The target is a protein from Treponema that contains a zinc finger domain of the kind found in type IA DNA topoisomerases. Its binding site combines exposed isoleucines and aromatic rings with many acidic side chains, and a 67-residue minibinder lies across it using its second and third helices.

Target sequence: MELVTDEKIKTKVLYSELKEYGFKLDSRVRCIHCGRPFQGKGLRVFREGESHFVYCKFPDCDGSIIDIVAEDDEDFAEIFPVS

Starting binder: GRFTVEVWKPIVREMSWEEFKRLVRGVREEAHAAKRRGDRKRQRELHAFVKIMYYEFRRAELERAAS

The two are predicted to dock like this:
């Protein structure tokens, strides 16, 4: 897999990927793998052949698009308390 | 099918963080395979599965810490 650095390609992929889960590029999201919040546009995009794969903003986190929830998700408020 | 909520719910409640990470890696691999074949329904199912499993794992961890 190669990190996508072209902002046009990254934005196009993220728009499409986030839309599938009801998010926009500027939506506040949280990666449940590392617990850290960020904007959906902060996700990383990788290319493998003709496919693109979406990962957590943070390089030290193995989280992917399947780990992304709304920052204010009620199910996770208790287990990711706001400090 | 693989990654059925009712099958895995009691299992993840007993996992270590390292075991849980291995489960999620397996789910991610299946999600990538689903994406390569264009199976959007399966991708959404796996997203829901991970969300439920993480909640159950973390809740069980907190309960153990409180006892």
């Amino acid at each position: 897999m190669e990190l996508v650095t072209d902002e046009k390609i990254k934005t196009k992929v993220l728009y499409s990927e986030l839309k599938e889960y009801g998010f926009k590029l500027d939506s506040r999201v949280r990666c449940i793998h590392c617990g850290r919040p960020f904007q959906g546009k902060g996700l990383r995009v990788f290319r493998e052949g003709e496919s693109h794969f979406v990962y957590c903003k943070f390089p030290d986190c193995d989280g992917s698009i399947i780990d992304i929830v709304a920052e204010d998700d009620e199910d996770f408020a208790e287990i990711f308390p706001v400090s | 099918g693989r990654f059925t909520v009712e099958v895995w719910k009691p299992i993840v409640r007993e996992m270590s963080w390292e075991e849980f990470k291995r489960l999620v890696r397996g789910v991610r691999e299946e999600a990538h395979a689903a994406k390569r074949r264009g199976d959007r329904k399966r991708q959404r199912e796996l997203h829901a599965f991970v969300k439920i499993m993480y909640y159950e794992f973390r809740r069980a961890e907190l309960e153990r810490a409180a006892s």

In the starting complex, helix 2 runs past target H33, I66 and F53, while helix 3 stretches from target E20 to F76 and I79. Each round changes the working design, the best variant so far, and is judged against it. All structures and binding outcomes here are a model's predictions, not measurements.

## Round 1: R28Y

When introduced into this binder, R28Y is predicted to impair binding severely. On helix 2, the arginine lies against target Y55, D62 and S64 and hydrogen-bonds to the D62 backbone. Tyrosine bonds to the backbone of target V54 instead and settles against S64, I65 and I66. Binder V27 loses its contact with target I66, and binder R44 its salt bridge to target E20, suggesting that the rigid ring disturbs the wider fit.

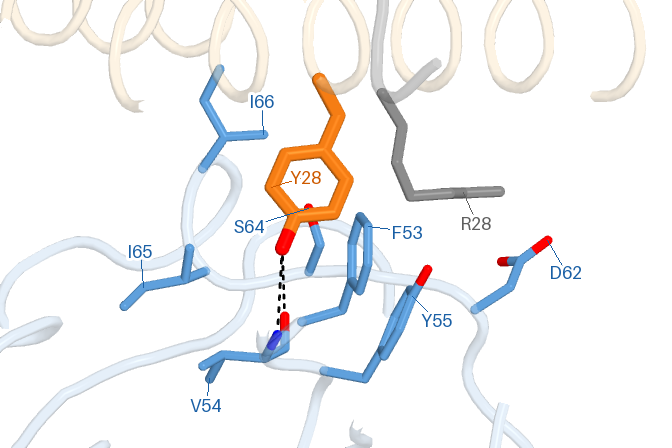
R28Y near target V54, Y55, D62, S64 and I66, with the old side chain gray, the new one orange and target residues blue. Each close-up shows one of several predicted models, with close polar atoms joined by dashes; a bond that most other predictions lack is treated as absent in the text.

## Round 2: Y54F+R58W

According to the structural model, Y54F+R58W leaves binding essentially unaffected. Without its hydroxyl, residue 54 on helix 3 loses a hydrogen bond to the backbone of target I32. The ring stays against target I32 and F76, exchanging I79 and F80 for H33. Tryptophan at 58 rests on target I79 as arginine did. The starting binder remains the working design.

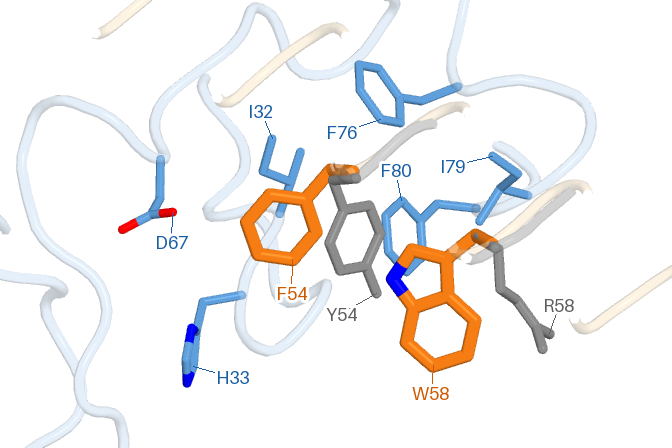
Y54F+R58W beside target I32, H33, F76, I79 and F80.

## Round 3: V27L+V50F

Put simply, V27L+V50F is expected to make this binder stick far less tightly. The two valines, one from each binding helix, both meet target I66. The variant cannot be placed on the target reliably, so its contacts are unknown. There may be too little room for one or both larger side chains.

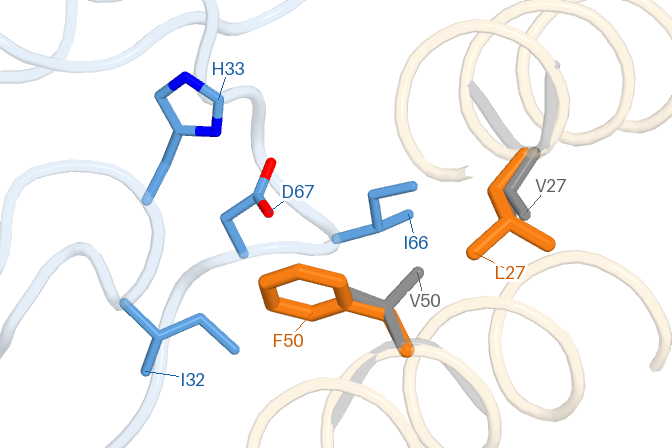
V27L+V50F laid onto the earlier design's pose, near target I32, H33, I66 and D67.

## Round 4: K35V

In this binder, K35V improves predicted binding. The lysine on helix 2 forms a salt bridge with target E17, bonds to the H52 backbone and touches F53. Valine keeps only the F53 contact, but binder R40 gains a salt bridge to target E17, and binder H32 a hydrogen bond to target Y55. An uncharged residue may suit this spot by leaving the glutamate to the arginine. K35V joins the working design.

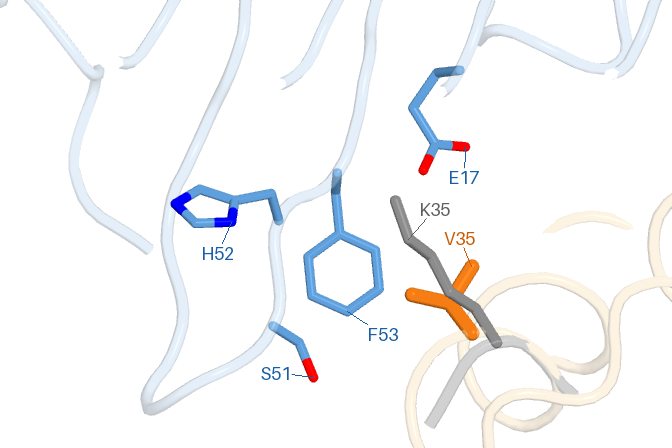
K35V with target E17, S51, H52 and F53.

## Round 5: R44Q

The model indicates that R44Q decreases binding. The arginine on helix 3 pairs with the negative charge of target E20. Glutamine hydrogen-bonds to both the side chain and backbone of that residue, but these neutral bonds apparently do not replace the salt bridge. The binder keeps R44.

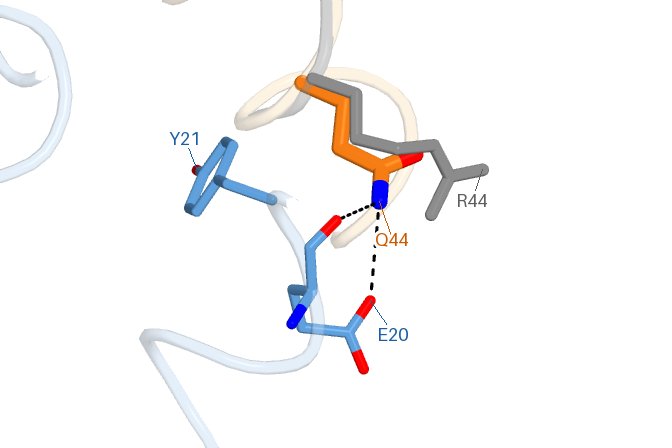
R44Q next to target E20 and Y21.

## Round 6: R28A+L62F

R28A+L62F makes for a looser predicted hold on the target. Alanine at 28 gives up the bond to the target D62 backbone and only grazes S64 and I66. Near the end of helix 3, leucine at 62 touches target I79, whereas phenylalanine finds no lasting partner. Either loss could be responsible, and neither change is kept.

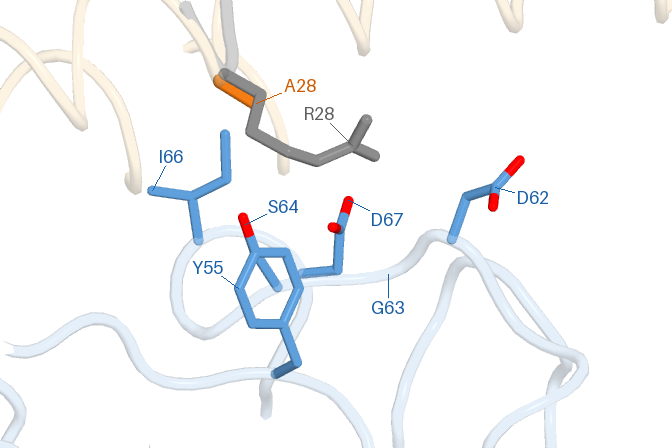
R28A among target Y55, D62, S64 and I66.

## Round 7: A31N+Y55K

Introduced together, A31N+Y55K improves modelled binding. Residue 31 on helix 2 touches target I66 before and after. On helix 3, the tyrosine at 55 lies against target D75, F76 and I79; lysine keeps the first two contacts and adds a salt bridge to D75. Binder R28 also gains contact with target Y55. The new charge pair is a plausible cause, though neither change is tested alone. Both are carried forward.

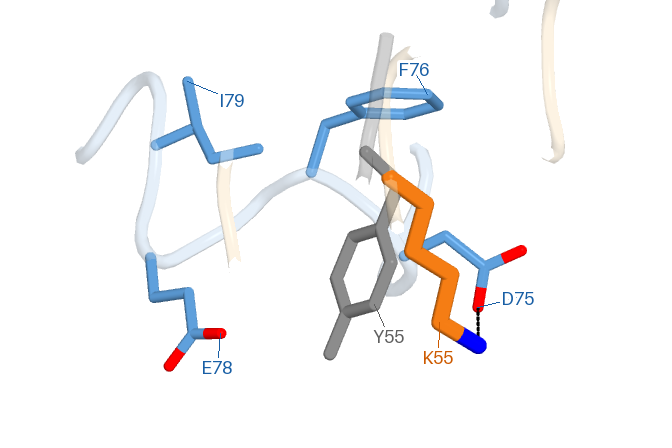
Y55K beside target D75, F76, E78 and I79.

## Round 8: R36Q+R40H

According to the model, R36Q+R40H sharply decreases binding. Binder R36, on helix 2, pairs with target E48 and leans on F53, while binder R40, on helix 3, pairs with target E17 and E20. Neither replacement holds a steady contact. The binder shifts, bringing its W17, F20 and V24 onto target I32 and pulling its R28 off target Y55 and D62. One or both arginines probably anchor this end of the interface.

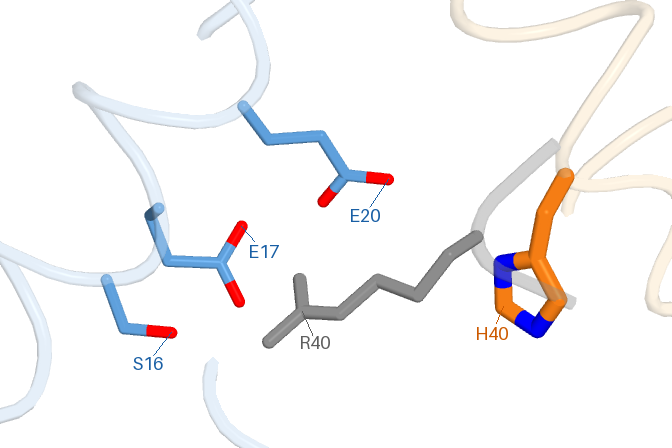
R40H with target S16, E17 and E20.

## Round 9: L62R

With L62R, the binder is expected to stick about as tightly as before. The position trades a nonpolar contact with target I79 for a salt bridge to E78. Binder R28 gains a salt bridge to target D67 but leaves target Y55, and binder Y54 leaves target H33. Gains and losses may cancel, and the change is not kept.

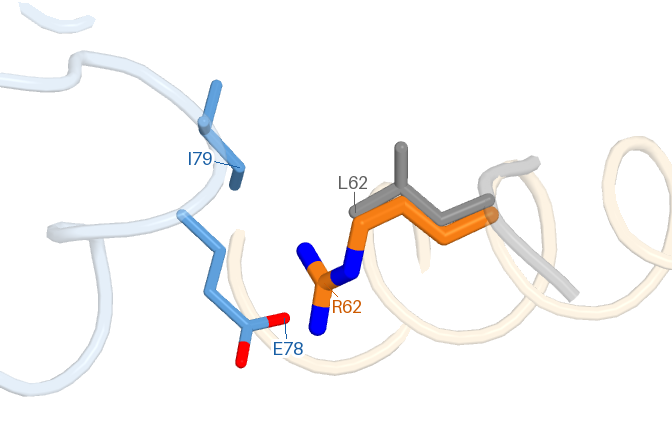
L62R near target E78 and I79.

## Round 10: V24K

Placed in the working design, V24K is predicted to improve binding. The valine on helix 2 scarcely reaches target I66 and D67. The longer lysine forms a salt bridge with target D67 and a hydrogen bond with H33. These polar links seem to outweigh some packing lost by binder R28, H32 and Y54. The working design now carries V24K+A31N+K35V+Y55K.

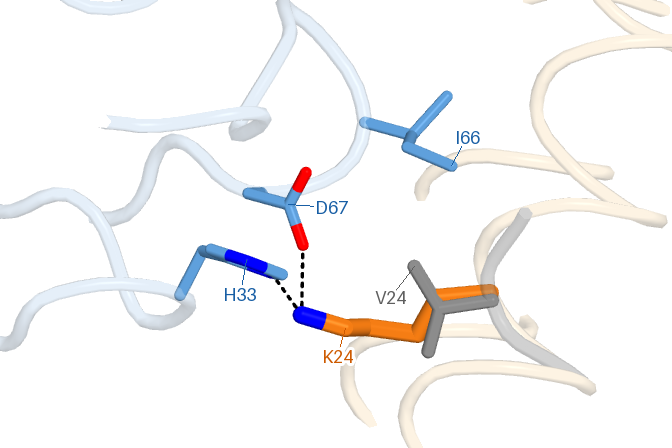
V24K with target H33, I66 and D67.

## Round 11: Y54L+R58A

In the structural model, Y54L+R58A decreases binding. Leucine at 54 retains target I32 and F76 and adds I79, and alanine at 58 still touches I79. Binder W17 loses target H33, while binder H32 regains packing against target Y55. The contacts do not clearly explain the drop. Since phenylalanine and tryptophan are tolerated here in round 2, bulk at one or both positions may matter.

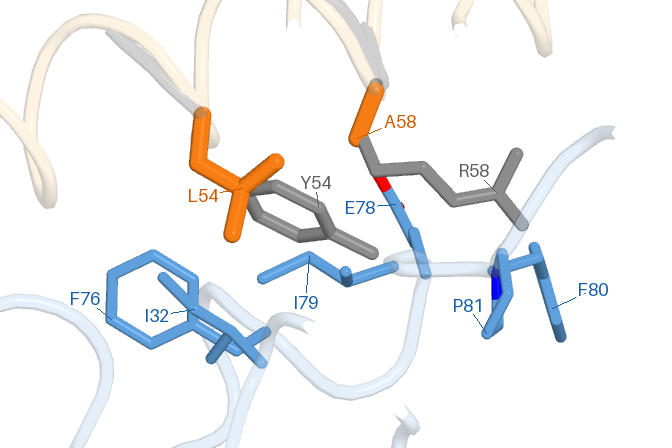
Y54L+R58A beside target I32, F76, I79 and F80.

## Round 12: H32F+Q43Y

In short, H32F+Q43Y is predicted to make the binder stick much less tightly. Phenylalanine at 32 touches target M1, F53, Y55 and S64 but cannot make histidine's hydrogen bond to target Y55. On helix 3, glutamine at 43 only brushes target E17 and Y21, whereas tyrosine bonds to E17 and presses against Y21 and I65. Meanwhile, binder R28 loses packing against target Y55, and binder R40 against target E20. The larger rings may win their contacts at the expense of the surrounding fit.

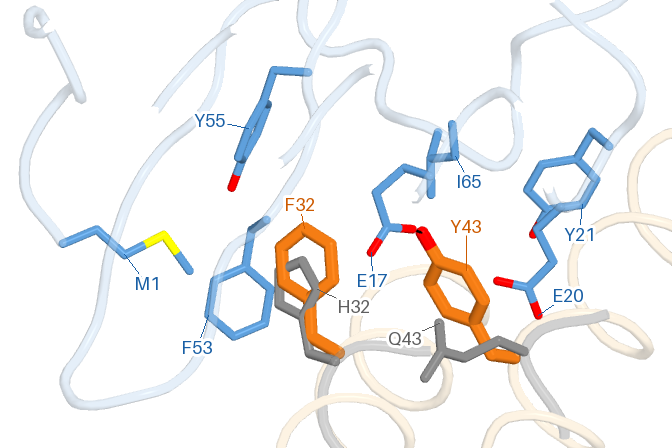
H32F+Q43Y among target M1, E17, Y21, F53, Y55 and I65.

## Round 13: R58W

Introduced alone, R58W has no appreciable effect on predicted binding. Tryptophan takes over the contact with target I79, which suggests that a positive charge is unnecessary here. Binder Y54 gains hydrogen bonds to target D67 and the H33 backbone, while binder R28 loses target S64. The working design stays as it is.

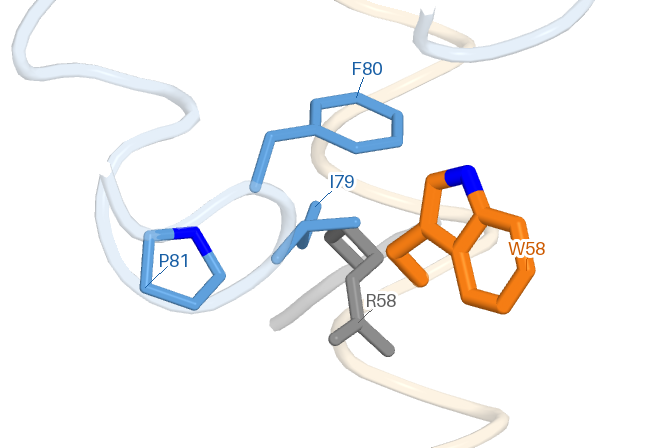
R58W next to target I79, F80 and P81.

## Round 14: V35Q

According to the model, V35Q leaves binding about the same. Glutamine keeps the contact with target F53 and hydrogen-bonds to E17 and the H52 backbone, the original lysine's partners. Because valine and glutamine fare alike, the gain in round 4 may owe more to removing lysine than to adding a hydrophobic group. Valine stays.

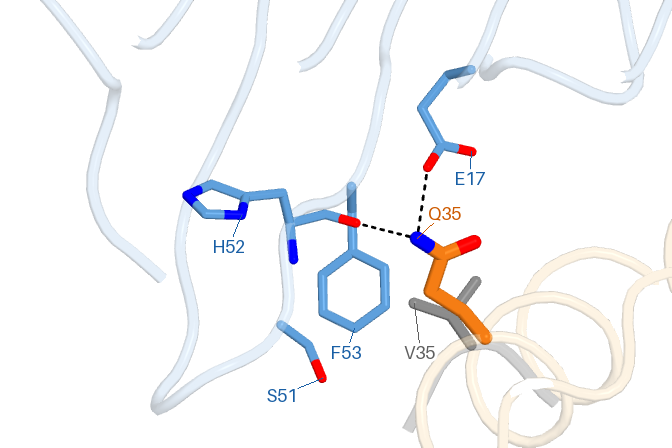
V35Q with target E17, S51, H52 and F53.

## Round 15: H32M

Put simply, H32M leaves the predicted grip much as it was. Methionine still lies against target F53 but lacks the hydrogen bond to target Y55, and binder K51 picks up a contact with target D75. That bond appears dispensable, so its loss alone is unlikely to explain round 12. The histidine is retained.

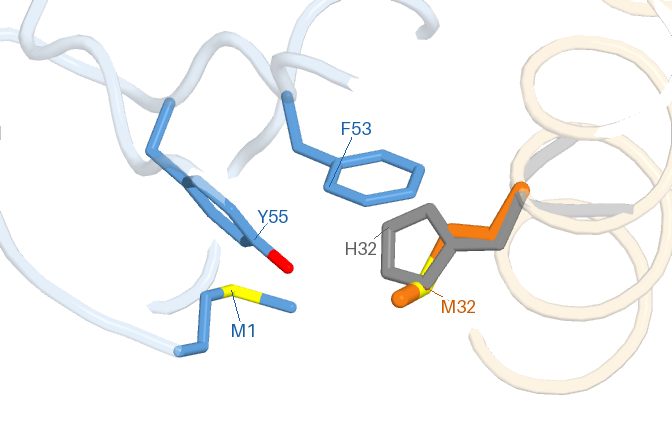
H32M near target M1, F53 and Y55.

## Round 16: R25H+L62A

When introduced into this binder, R25H+L62A has little effect on computed binding. Neither position 25 on helix 2 nor position 62 on helix 3 holds a consistent target contact in the working design or the variant, which probably explains the tolerance. The pair is not kept.

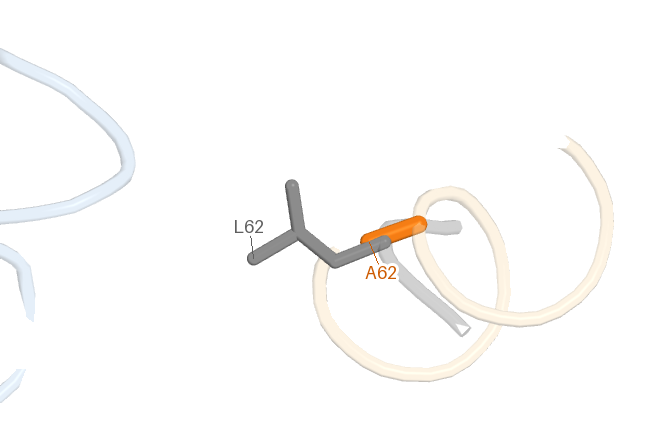
L62A, with no target residue close enough to be drawn.

## Round 17: Q43A

The model finds binding essentially unchanged by Q43A. Glutamine skims target E17 and Y21, and alanine skims only Y21. Nearby, binder N31 and R44 gain contacts with target Y21, and binder H32 swaps its hydrogen bond to target Y55 for packing. The glutamine seems to contribute little, but it stays.

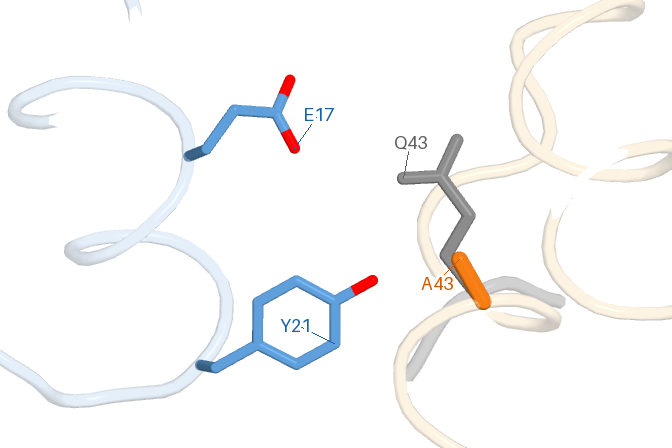
Q43A beside target E17 and Y21.

## The final design

The best design in the series carries V24K+A31N+K35V+Y55K. It is predicted to bind far better than the start, and its interface is modelled with confidence.

Final binder: GRFTVEVWKPIVREMSWEEFKRLKRGVREENHAAVRRGDRKRQRELHAFVKIMYKEFRRAELERAAS

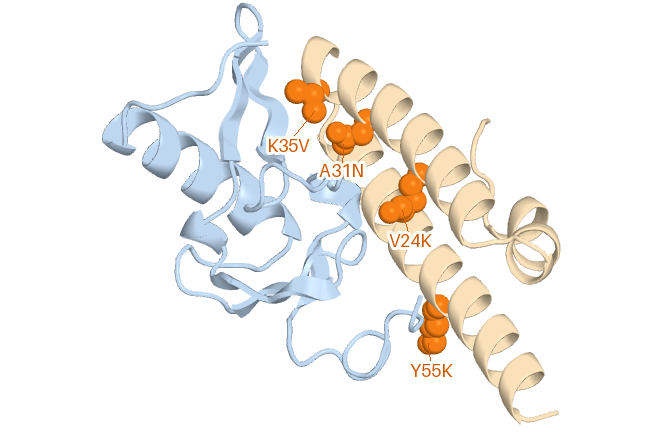
The whole final complex, with the target pale blue, the binder pale orange and side chains that differ from the start as orange spheres.

## What this target wants

The predictions favor long, positive side chains that reach the target's acids: binder K24 to target D67, R36 to E48, R40 to E17 and E20, R44 to E20, K51 to D73, and K55 to D75. Single changes support this at positions 24 and 44, while the rest is inferred from paired changes or contacts. Arginine is also favored at binder position 28, where it bonds to the target backbone. Placement matters, since a positive charge adds nothing at binder position 62, and position 35, beside target F53, does better with neutral valine or glutamine.

On the nonpolar surface, the predictions favor compact valines at binder positions 27 and 50 against target I66, and an aromatic ring at 54 together with a large residue at 58 over target I32, F76 and I79. Binder positions 25, 32, 43 and 62 allow some variation. The changes to avoid are tyrosine at 28, removing the charge at 44, and the paired moves of enlarging 27 and 50, replacing the arginines at 36 and 40, shrinking 54 and 58, or putting larger rings at 32 and 43.